# Edits to a minibinder against enoyl-CoA hydratase

## The starting design and how it sits

The starting design is a 94-residue minibinder modelled against enoyl-CoA hydratase, an enzyme that adds water to the double bond of enoyl-CoA during fatty acid breakdown. The target sequence shown may be one domain of the protein.

Target: MLHSLTFDQYKDEFRFLKLRRENGILEVRMHWDDGPAKWSGYEESLHSELPELFQCVTKDPENKVMIFTGTGHEFLAEWDQGDSSEVFVSPAQWHRLYKDGKELIHWFLDVEIPVIAAVNGKVSIHPELPTLCDIVVAADTASFADKAHLTDTRAVPGDGSHVWWPMLLGPNRGRSFLLLGEEIPAAEAKTLGFVAEVVPHAKVLDRAWEIARELLTHDPLVLKYTRVSLVQHLKRRFLDDLGYGLALEGLGVLQMACTASGSKGWSFGLPGGRSGDDKS

Starting design: HDFDFSGLTADEVYAAIVAALKAAKSAGEAKQIVFDANEKLERDTDLRNYEKGAIMQHALVVLEAVIENGEGGDFEDVDTSEADEEFQEELNER

Here is the predicted structure of the unmutated complex.
Amino acid sequence: MLHSLTFDQYKDEFRFLKLRRENGILEVRMHWDDGPAKWSGYEESLHSELPELFQCVTKDPENKVMIFTGTGHEFLAEWDQGDSSEVFVSPAQWHRLYKDGKELIHWFLDVEIPVIAAVNGKVSIHPELPTLCDIVVAADTASFADKAHLTDTRAVPGDGSHVWWPMLLGPNRGRSFLLLGEEIPAAEAKTLGFVAEVVPHAKVLDRAWEIARELLTHDPLVLKYTRVSLVQHLKRRFLDDLGYGLALEGLGVLQMACTASGSKGWSFGLPGGRSGDDKS
Amino acid sequence: HDFDFSGLTADEVYAAIVAALKAAKSAGEAKQIVFDANEKLERDTDLRNYEKGAIMQHALVVLEAVIENGEGGDFEDVDTSEADEEFQEELNER
């Protein structure tokens, strides 16, 4: 119920996001109990909260620039409830994650204000999220890898990673990045062009705020239309290519579940006894 | 299963996969039908990628429905209307 709201109506509605705003600059900080963020496909998770937040951000005209950051010394590098590489999900559970995965990218790209990533540390889960931001400022201790798929869960990286990394790194390195789980440190990311600035960890958030204030010297509608124009081609590429990647990821999960389950054909389930299911 | 999707629309491809799933005689055959269908789709150059995604994702949902609700391998009577409607709704978003 976070649509067309003032800041006070949604600022405290998120379990895994801390929000503060000053002079139209909205800081969105991912956290888990005030520590480093954790990721999961559960209904109550960052995965479900981020699309809702992005909708709130867009529908609140007092937001002029957004800063997206993590907590402590990791941007996003930990799983909620153990090793998700042991997770098997049913087609119905995967269908929810398919829809959620499309929603995550859709609402992020539908944000109509500039977005600055303040990458405070390691990104080994969903490195596309900070690098899809308009401006990336990284701590000198930060790094970027997709460990969430082939490395950790043996899954197809079909959640948008397959679209983004070949665009960002070129067709050969983008594919090897995903296939090998390559970890790119912040200094190299700047050389490659997908990080604008590398600063000491202690200064990363302050630098993002400085950049946000510089952006505020521009007319708000000009900033809006600048962001809108810059992301149109990304919106089209993801609309075209995201869904099949997610479906192929689902087929890969089905294949792994079938080989684990034997002759009954297939069974999706999460190791450790908890599903990404929203039934509880 | 040996699919021929030549000249078919996304709607017709999805319908063909659903029909094959309902005609399957075992859960193992139904699972293989999904992989056989995708082997043809991954090489298809006429359908758009978002159409392939909608087809295969909703085929996965139908696969589960026929296996879970088709007792004794009698998959022909399984109700797939919810998946069918969601498939159509996704295509209409474009």

No laboratory measurement stands behind what follows; the structures are predicted, and each effect is called from a structure prediction model's score for the interface.

The binder lies mainly along helical stretches of the target, with its helices 2 and 3 supplying most of the contacts. F35, M56, L60 and L63 meet an apolar strip around target L251 and L254. Along helix 3, Q57, H58, V61 and E64 face target H95, Y98, P91 and A92. Charged and polar groups sit around this core: R48 pairs with target D240, N49 with D241, and E90 with K102, while N38 hydrogen-bonds to Y244. Each round below is compared with the reference, the best design so far.

## Round 1: F35Y/K52W/A54Y/H58A

This round changes four residues. On helix 2, F35 packs against target L251, L254 and Q255. On helix 3, K52 lies on Y244, H58 rests on H95, and A54 has only marginal contact with Y98.

The edited design is a far poorer predicted binder, and the reference stands. Y35 hydrogen-bonds to the backbone of L251 and Q255 but no longer packs on L254. W52 keeps Y244, Y54 adds almost nothing, and A58 loses H95. The small alanine probably cannot fill the histidine's place, though the shared result cannot be pinned on it.

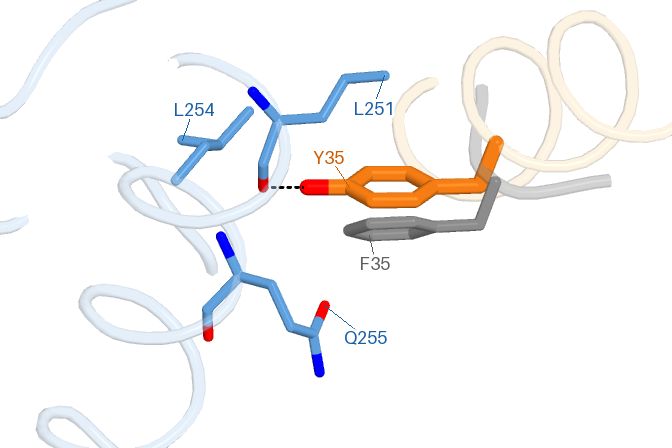
F35Y in close-up, with the old side chain gray, the new one orange, and target residues L251, L254 and Q255 blue. These views use one predicted model apiece and draw its polar contacts as dashes; the text follows the consensus of the predictions, so the two can differ.

## Round 2: N38A/G53I/M56A

N38 hydrogen-bonds to target Y244 and packs on L251, which M56 also covers from helix 3. Between them in sequence, G53 passes close to Y98, G243, Y244 and A247 with only light contact.

With these edits the design scores far below the reference and is set aside. The model gives no pose firm enough to read new contacts from. One plausible reason is size: isoleucine puts bulk where glycine had no side chain, while alanine removes bulk at position 56.

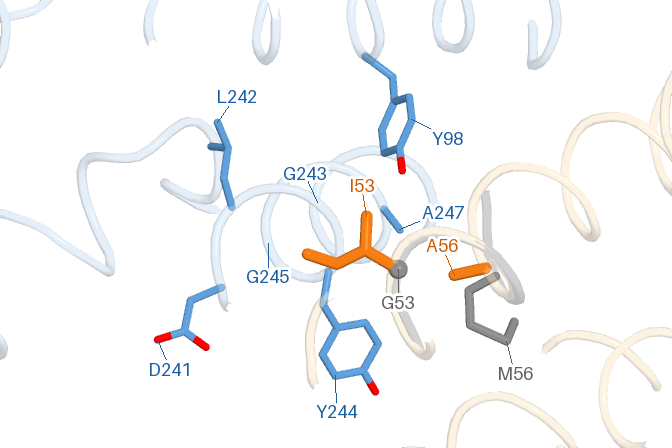
G53I and M56A, laid onto the earlier design's pose, near target Y98, G243, Y244 and A247.

## Round 3: E42V/G53T/E64W/E90D

E64, on helix 3, packs on target P91 and A92, and its side chain hydrogen-bonds to the backbone of A92. E90, on helix 4, hydrogen-bonds to Y98 and forms a salt bridge with K102. E42 and G53 make only glancing contacts.

This is again a far poorer predicted binder, and the reference is unchanged. No reliable placement emerges, so the contacts cannot explain the drop. Tryptophan's size and its lack of a carboxylate may both count against it at position 64, but four edits share the result.

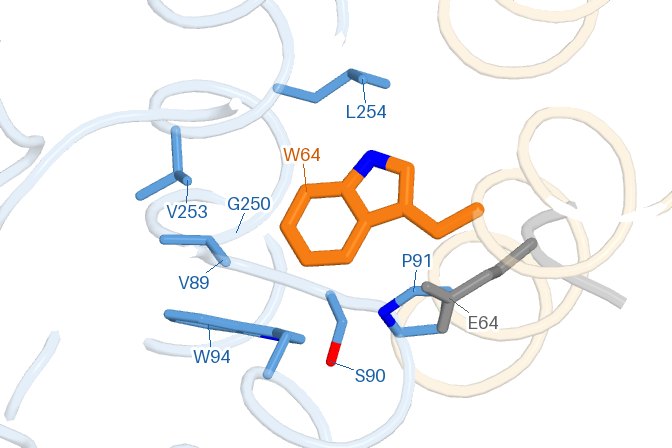
E64W in close-up, near target P91, W94, G250 and L254.

## Round 4: Y50D/Q57L/E86K/E90R

Y50 packs on target D240 and shares a backbone-to-backbone hydrogen bond with it. Q57 and E86 both hydrogen-bond to H95, and Q57 also packs on H95 and Y98. E90 holds Y98 and K102.

The result is a poorer predicted binder, so none of the four is kept. L57 still packs on H95 and Y98, but K86 hardly meets H95. D50 now sits near the like-charged D240, whose salt bridge with R48 is gone, and R90 sits near K102. Charge repulsion at these two places is the likely cause.

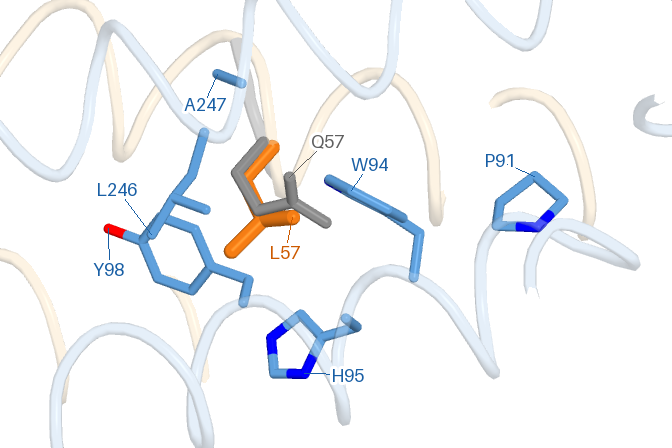
Q57L in close-up, near target W94, H95, Y98 and A247.

## Round 5: E42S/L60M/V61L

Position 42 lies at the edge of the contact, near target Y244. L60 packs on G250, L251 and L254, and its neighbor V61 on H95.

The edited design scores above the reference and replaces it, so all three edits carry forward. M60 now packs on A247, G250 and L251, giving up L254. L61 stays on H95, S42 remains marginal, and Y50 keeps its backbone bond but not its packing on D240. The longer apolar side chains at 60 and 61 may suit this greasy surface better, though no single edit is isolated.

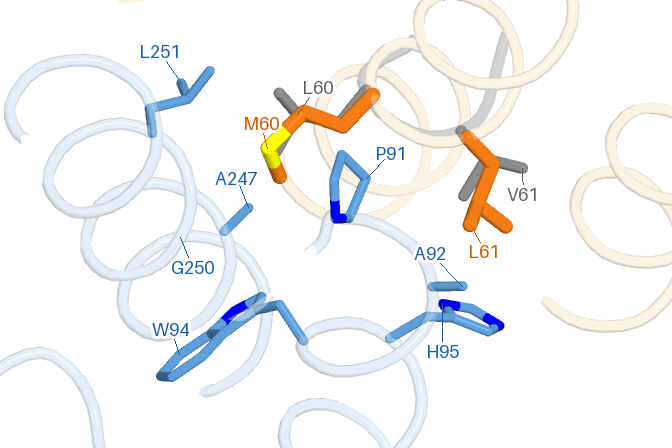
L60M and V61L in close-up, near target H95, A247, G250 and L251.

## Round 6: K52R/M56N/Q57M/L61R

In the new reference, K52 packs on target Y244, M56 on L251, and L61 on H95. Q57 hydrogen-bonds to H95 and packs on H95 and Y98.

This combination is a poorer predicted binder and is not adopted. Yet contacts are not scarce: M57 reaches W94 as well as H95 and Y98, R61 covers P91, A92 and H95 and hydrogen-bonds to H95, and R52 and N56 keep their partners. The contact list does not explain the drop. Placing polar N56 and charged R61 in apolar surroundings is a possible cost.

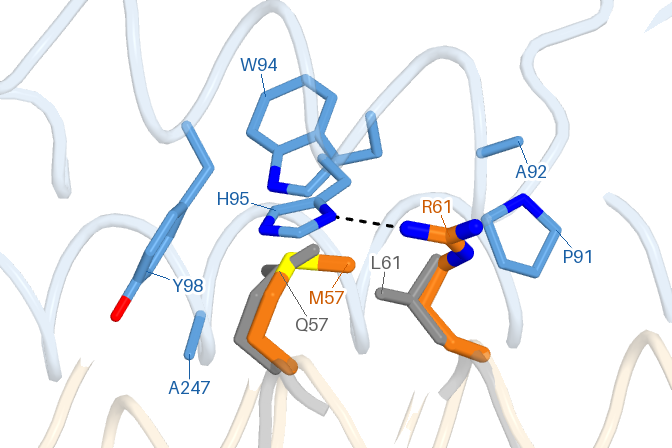
Q57M and L61R in close-up, near target P91, A92, W94, H95 and Y98.

## Round 7: Q57M/I67V/E86L/R94Y

Q57 and E86 both hydrogen-bond to target H95 in the reference. I67, further along helix 3, and R94, at the binder's end, have no steady contact with the target.

Here the edited design is a better predicted binder, and it becomes the reference with all four edits. M57 packs on W94, H95 and Y98, L86 on H95, and V67 on W266. Y94 hydrogen-bonds to K102 and packs on L239, while L61 extends to P91 and A92. The added apolar contact around H95 probably helps, but the edits were not tested apart.

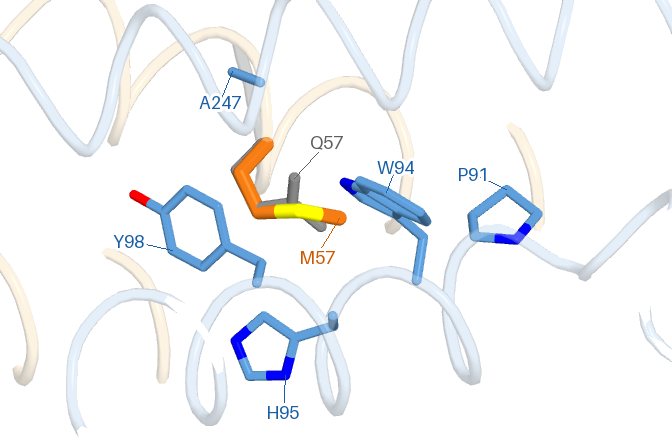
Q57M in close-up, near target W94, H95, Y98 and A247.

## Round 8: N38I/Y50H/G53F/G70E

N38 still hydrogen-bonds to target Y244 and packs on L251. Y50 keeps its backbone bond with D240, G53 passes lightly by the helix around Y244, and G70, in a loop, has no steady contact.

The edited design scores far below the reference, which is retained. Its pose is too uncertain to give contacts. As with isoleucine and threonine before it, phenylalanine at 53 adds a side chain where glycine has none, and crowding is a reasonable suspicion.

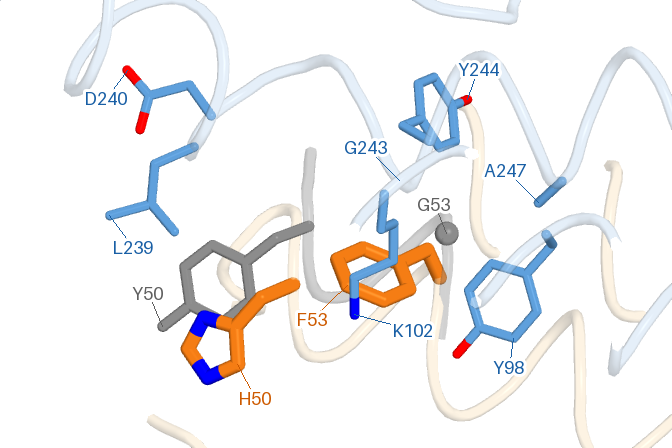
G53F and Y50H in close-up, near target Y98, D240, G243, Y244 and A247.

## Round 9: N38L/M57I/E64V/V67Y

N38 bonds to target Y244, and E64 to the backbone of A92. M57 covers W94, H95 and Y98, and V67 packs on W266.

This proves a far poorer predicted binder, and the edits are dropped. L38 packs on L248 and L251, and V64 keeps P91, but neither side chain can hydrogen-bond. I57 trades W94 for A247, and Y67 leaves W266 for a slight touch on R274. Losing two polar contacts at once is the likeliest cost.

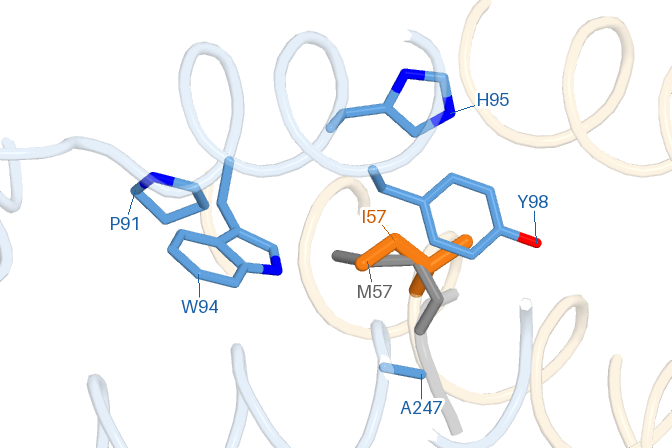
M57I in close-up, near target W94, H95, Y98 and A247.

## Round 10: Y50R/M57Q/L61I/Y94R

Two of these edits, M57Q and Y94R, restore starting residues. In the reference, M57 packs on target W94, H95 and Y98, L61 on P91, A92 and H95, and Y94 meets K102 and L239. Y50 bonds to D240 through its backbone.

The design scores below the reference, which stays in place. Q57 regains a hydrogen bond to H95 but loses W94, I61 keeps only H95, and R94 touches nothing steadily. R50 keeps the backbone bond and packs on L239. L63 and V67 leave W266, and L86 leaves H95. This broad loss of apolar contact fits the result.

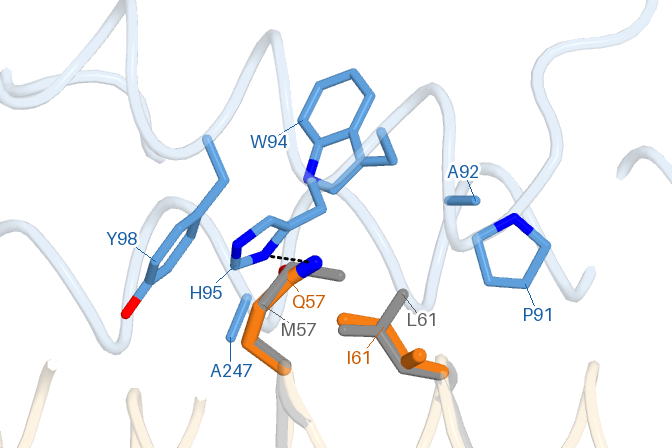
M57Q and L61I in close-up, near target P91, A92, W94, H95 and Y98.

## Round 11: K52V/L63A/E64K

K52 packs on target Y244 and L63 on W266. E64 packs on P91 and hydrogen-bonds to the backbone of A92.

With the three edits it is a poorer predicted binder, and the reference remains. V52 and A63 keep their partners, and K64 packs on P91, A92 and F268 without the hydrogen bond. V34 and F35 now pack on W266, while F35 gives up L254 and Q255. The smaller alanine may leave a gap that these neighbors shift to fill.

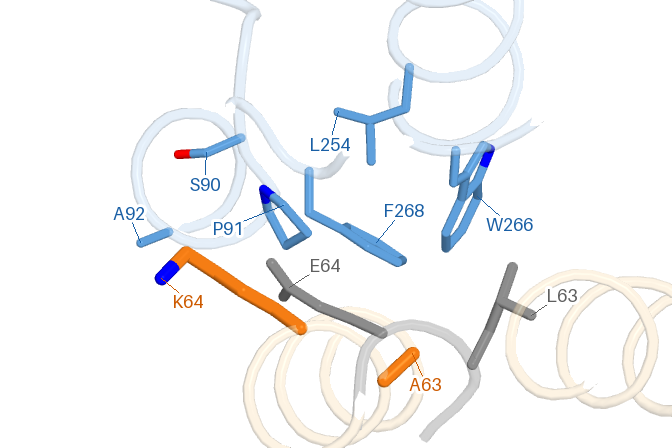
E64K and L63A in close-up, near target P91, A92, W266 and F268.

## Round 12: M60F/E68L/E90I

M60 packs on target P91, A247, G250 and L251. E90 hydrogen-bonds to Y98 and forms a salt bridge with K102, and E68 has no steady contact.

The edited design is a far poorer predicted binder and goes no further. F60 packs on P91, W94, G250 and L254 but loses A247 and L251. L68 finds P271. I90 only grazes Y98 and K102, though nearby E93 takes up a salt bridge with K102. Isoleucine's lack of charge is a likely handicap beside a lysine, while the rigid ring at 60 may add to the loss.

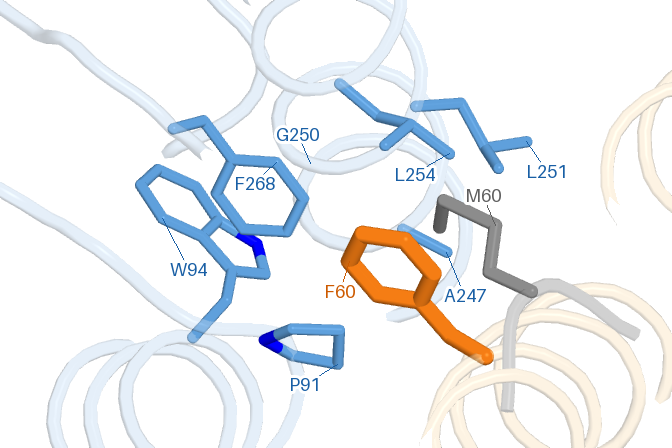
M60F in close-up, near target P91, W94, A247, G250 and L251.

## Round 13: K31Y/K52V/L61Q/E64Y

K31, on helix 2, hydrogen-bonds to target Q255 and packs on C258 and W266. K52 lies on Y244, L61 covers P91, A92 and H95, and E64 holds P91 and the backbone of A92.

Scoring below the reference, this version is not kept. Y31 packs on L254 and C258 but loses the bond to Q255. Q61 retains only H95, Y64 packs on P91 and L270 without its hydrogen bond, and V52 stays on Y244. The lost polar contacts at 31 and 64 offer a plausible explanation.

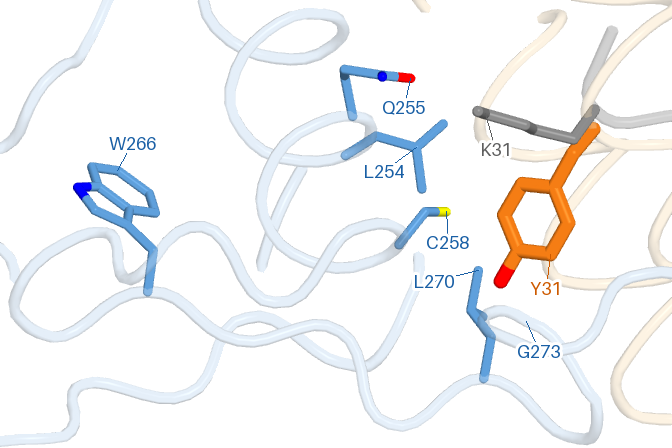
K31Y in close-up, near target L254, Q255, C258 and W266.

## Round 14: F35Y/L41I/R48Y

F35 packs on target L251, L254 and Q255, and L41 lightly meets Y244. R48, in a loop, forms a salt bridge with D240.

The edited design is about as good a predicted binder as the reference, which is kept. Y35 holds all three partners and hydrogen-bonds to the backbone of L251 and Q255. I41 packs on Y244, while Y48 only brushes D240. The gains may offset the lost salt bridge.

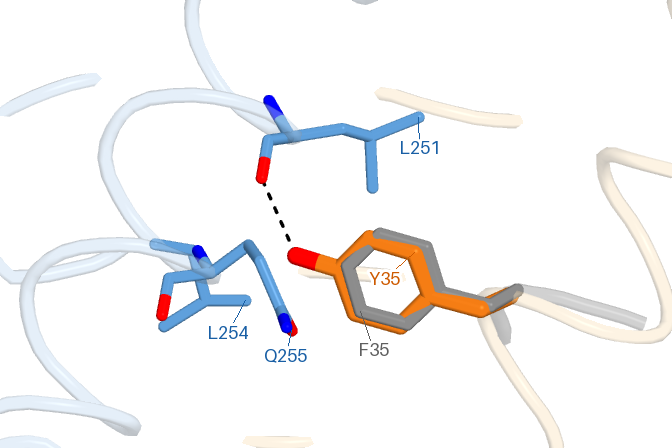
F35Y in close-up, near target L251, L254 and Q255.

## Round 15: N38D/E64L/L86R

N38 hydrogen-bonds to target Y244 and packs on L251, E64 holds P91 and the backbone of A92, and L86 packs on H95.

This is a poorer predicted binder, and the reference is unchanged. D38 keeps both of its partners and R86 still packs on H95. L64 packs on P91 and A92, but its apolar side chain cannot replace the hydrogen bond, a likely part of the cost. L63 and V67 also leave W266.

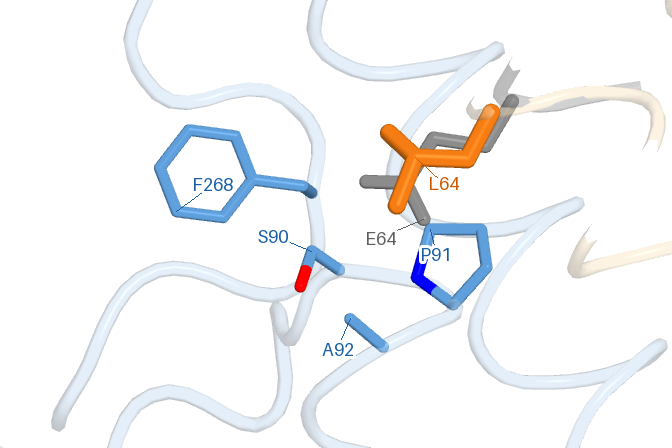
E64L in close-up, near target S90, P91, A92 and F268.

## The best design

The best design is the one from round 7, carrying E42S/Q57M/L60M/V61L/I67V/E86L/R94Y. It is a far better predicted binder than the starting design.

Best design: HDFDFSGLTADEVYAAIVAALKAAKSAGEAKQIVFDANEKLSRDTDLRNYEKGAIMMHAMLVLEAVVENGEGGDFEDVDTSEADELFQEELNEY

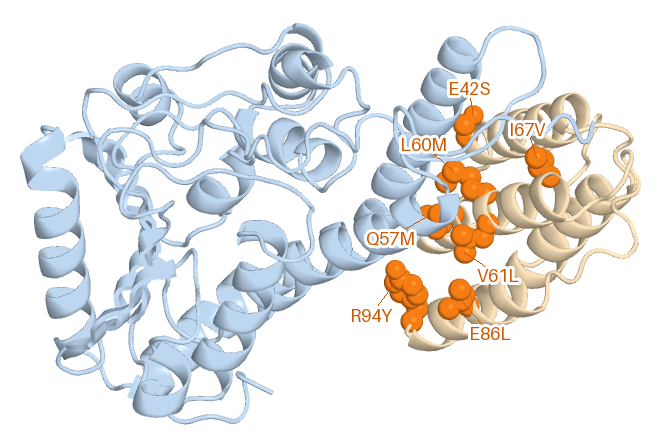
The whole final complex, with the target pale blue, the binder pale orange, and the side chains that differ from the start as orange spheres.

## What this target wants from a binder

The predictions favor an apolar helix 3 laid across the target, with methionine at 57 and 60 and leucine at 61 covering P91, W94, H95, A247 and L251. The support is from combinations: M57 also appears in a losing one. Arginine, isoleucine and glutamine at 61 all come in poorer designs, as does phenylalanine at 60. Leucine at 86 and tyrosine at 94 extend the contact to H95, K102 and L239.

Polar anchors belong around that core. Five replacements of E64, whether apolar, aromatic or positively charged, all fall in losing rounds, which favors a side chain that can bond to the backbone of A92. E90 suits K102, and aspartate, arginine and isoleucine there all accompany losses. N38 is best left alone, since even aspartate, which keeps its contacts, comes in a poorer design. K52 also has no successful replacement.

The clearest thing to avoid is a side chain at G53: all three tried leave no confident pose, though always alongside other edits. Negative charge near D240 and positive charge near K102 also look unwise. Position 35 seems more forgiving, as tyrosine appears in both a far poorer design and an equal one. Whether any of these designs binds in reality remains unknown.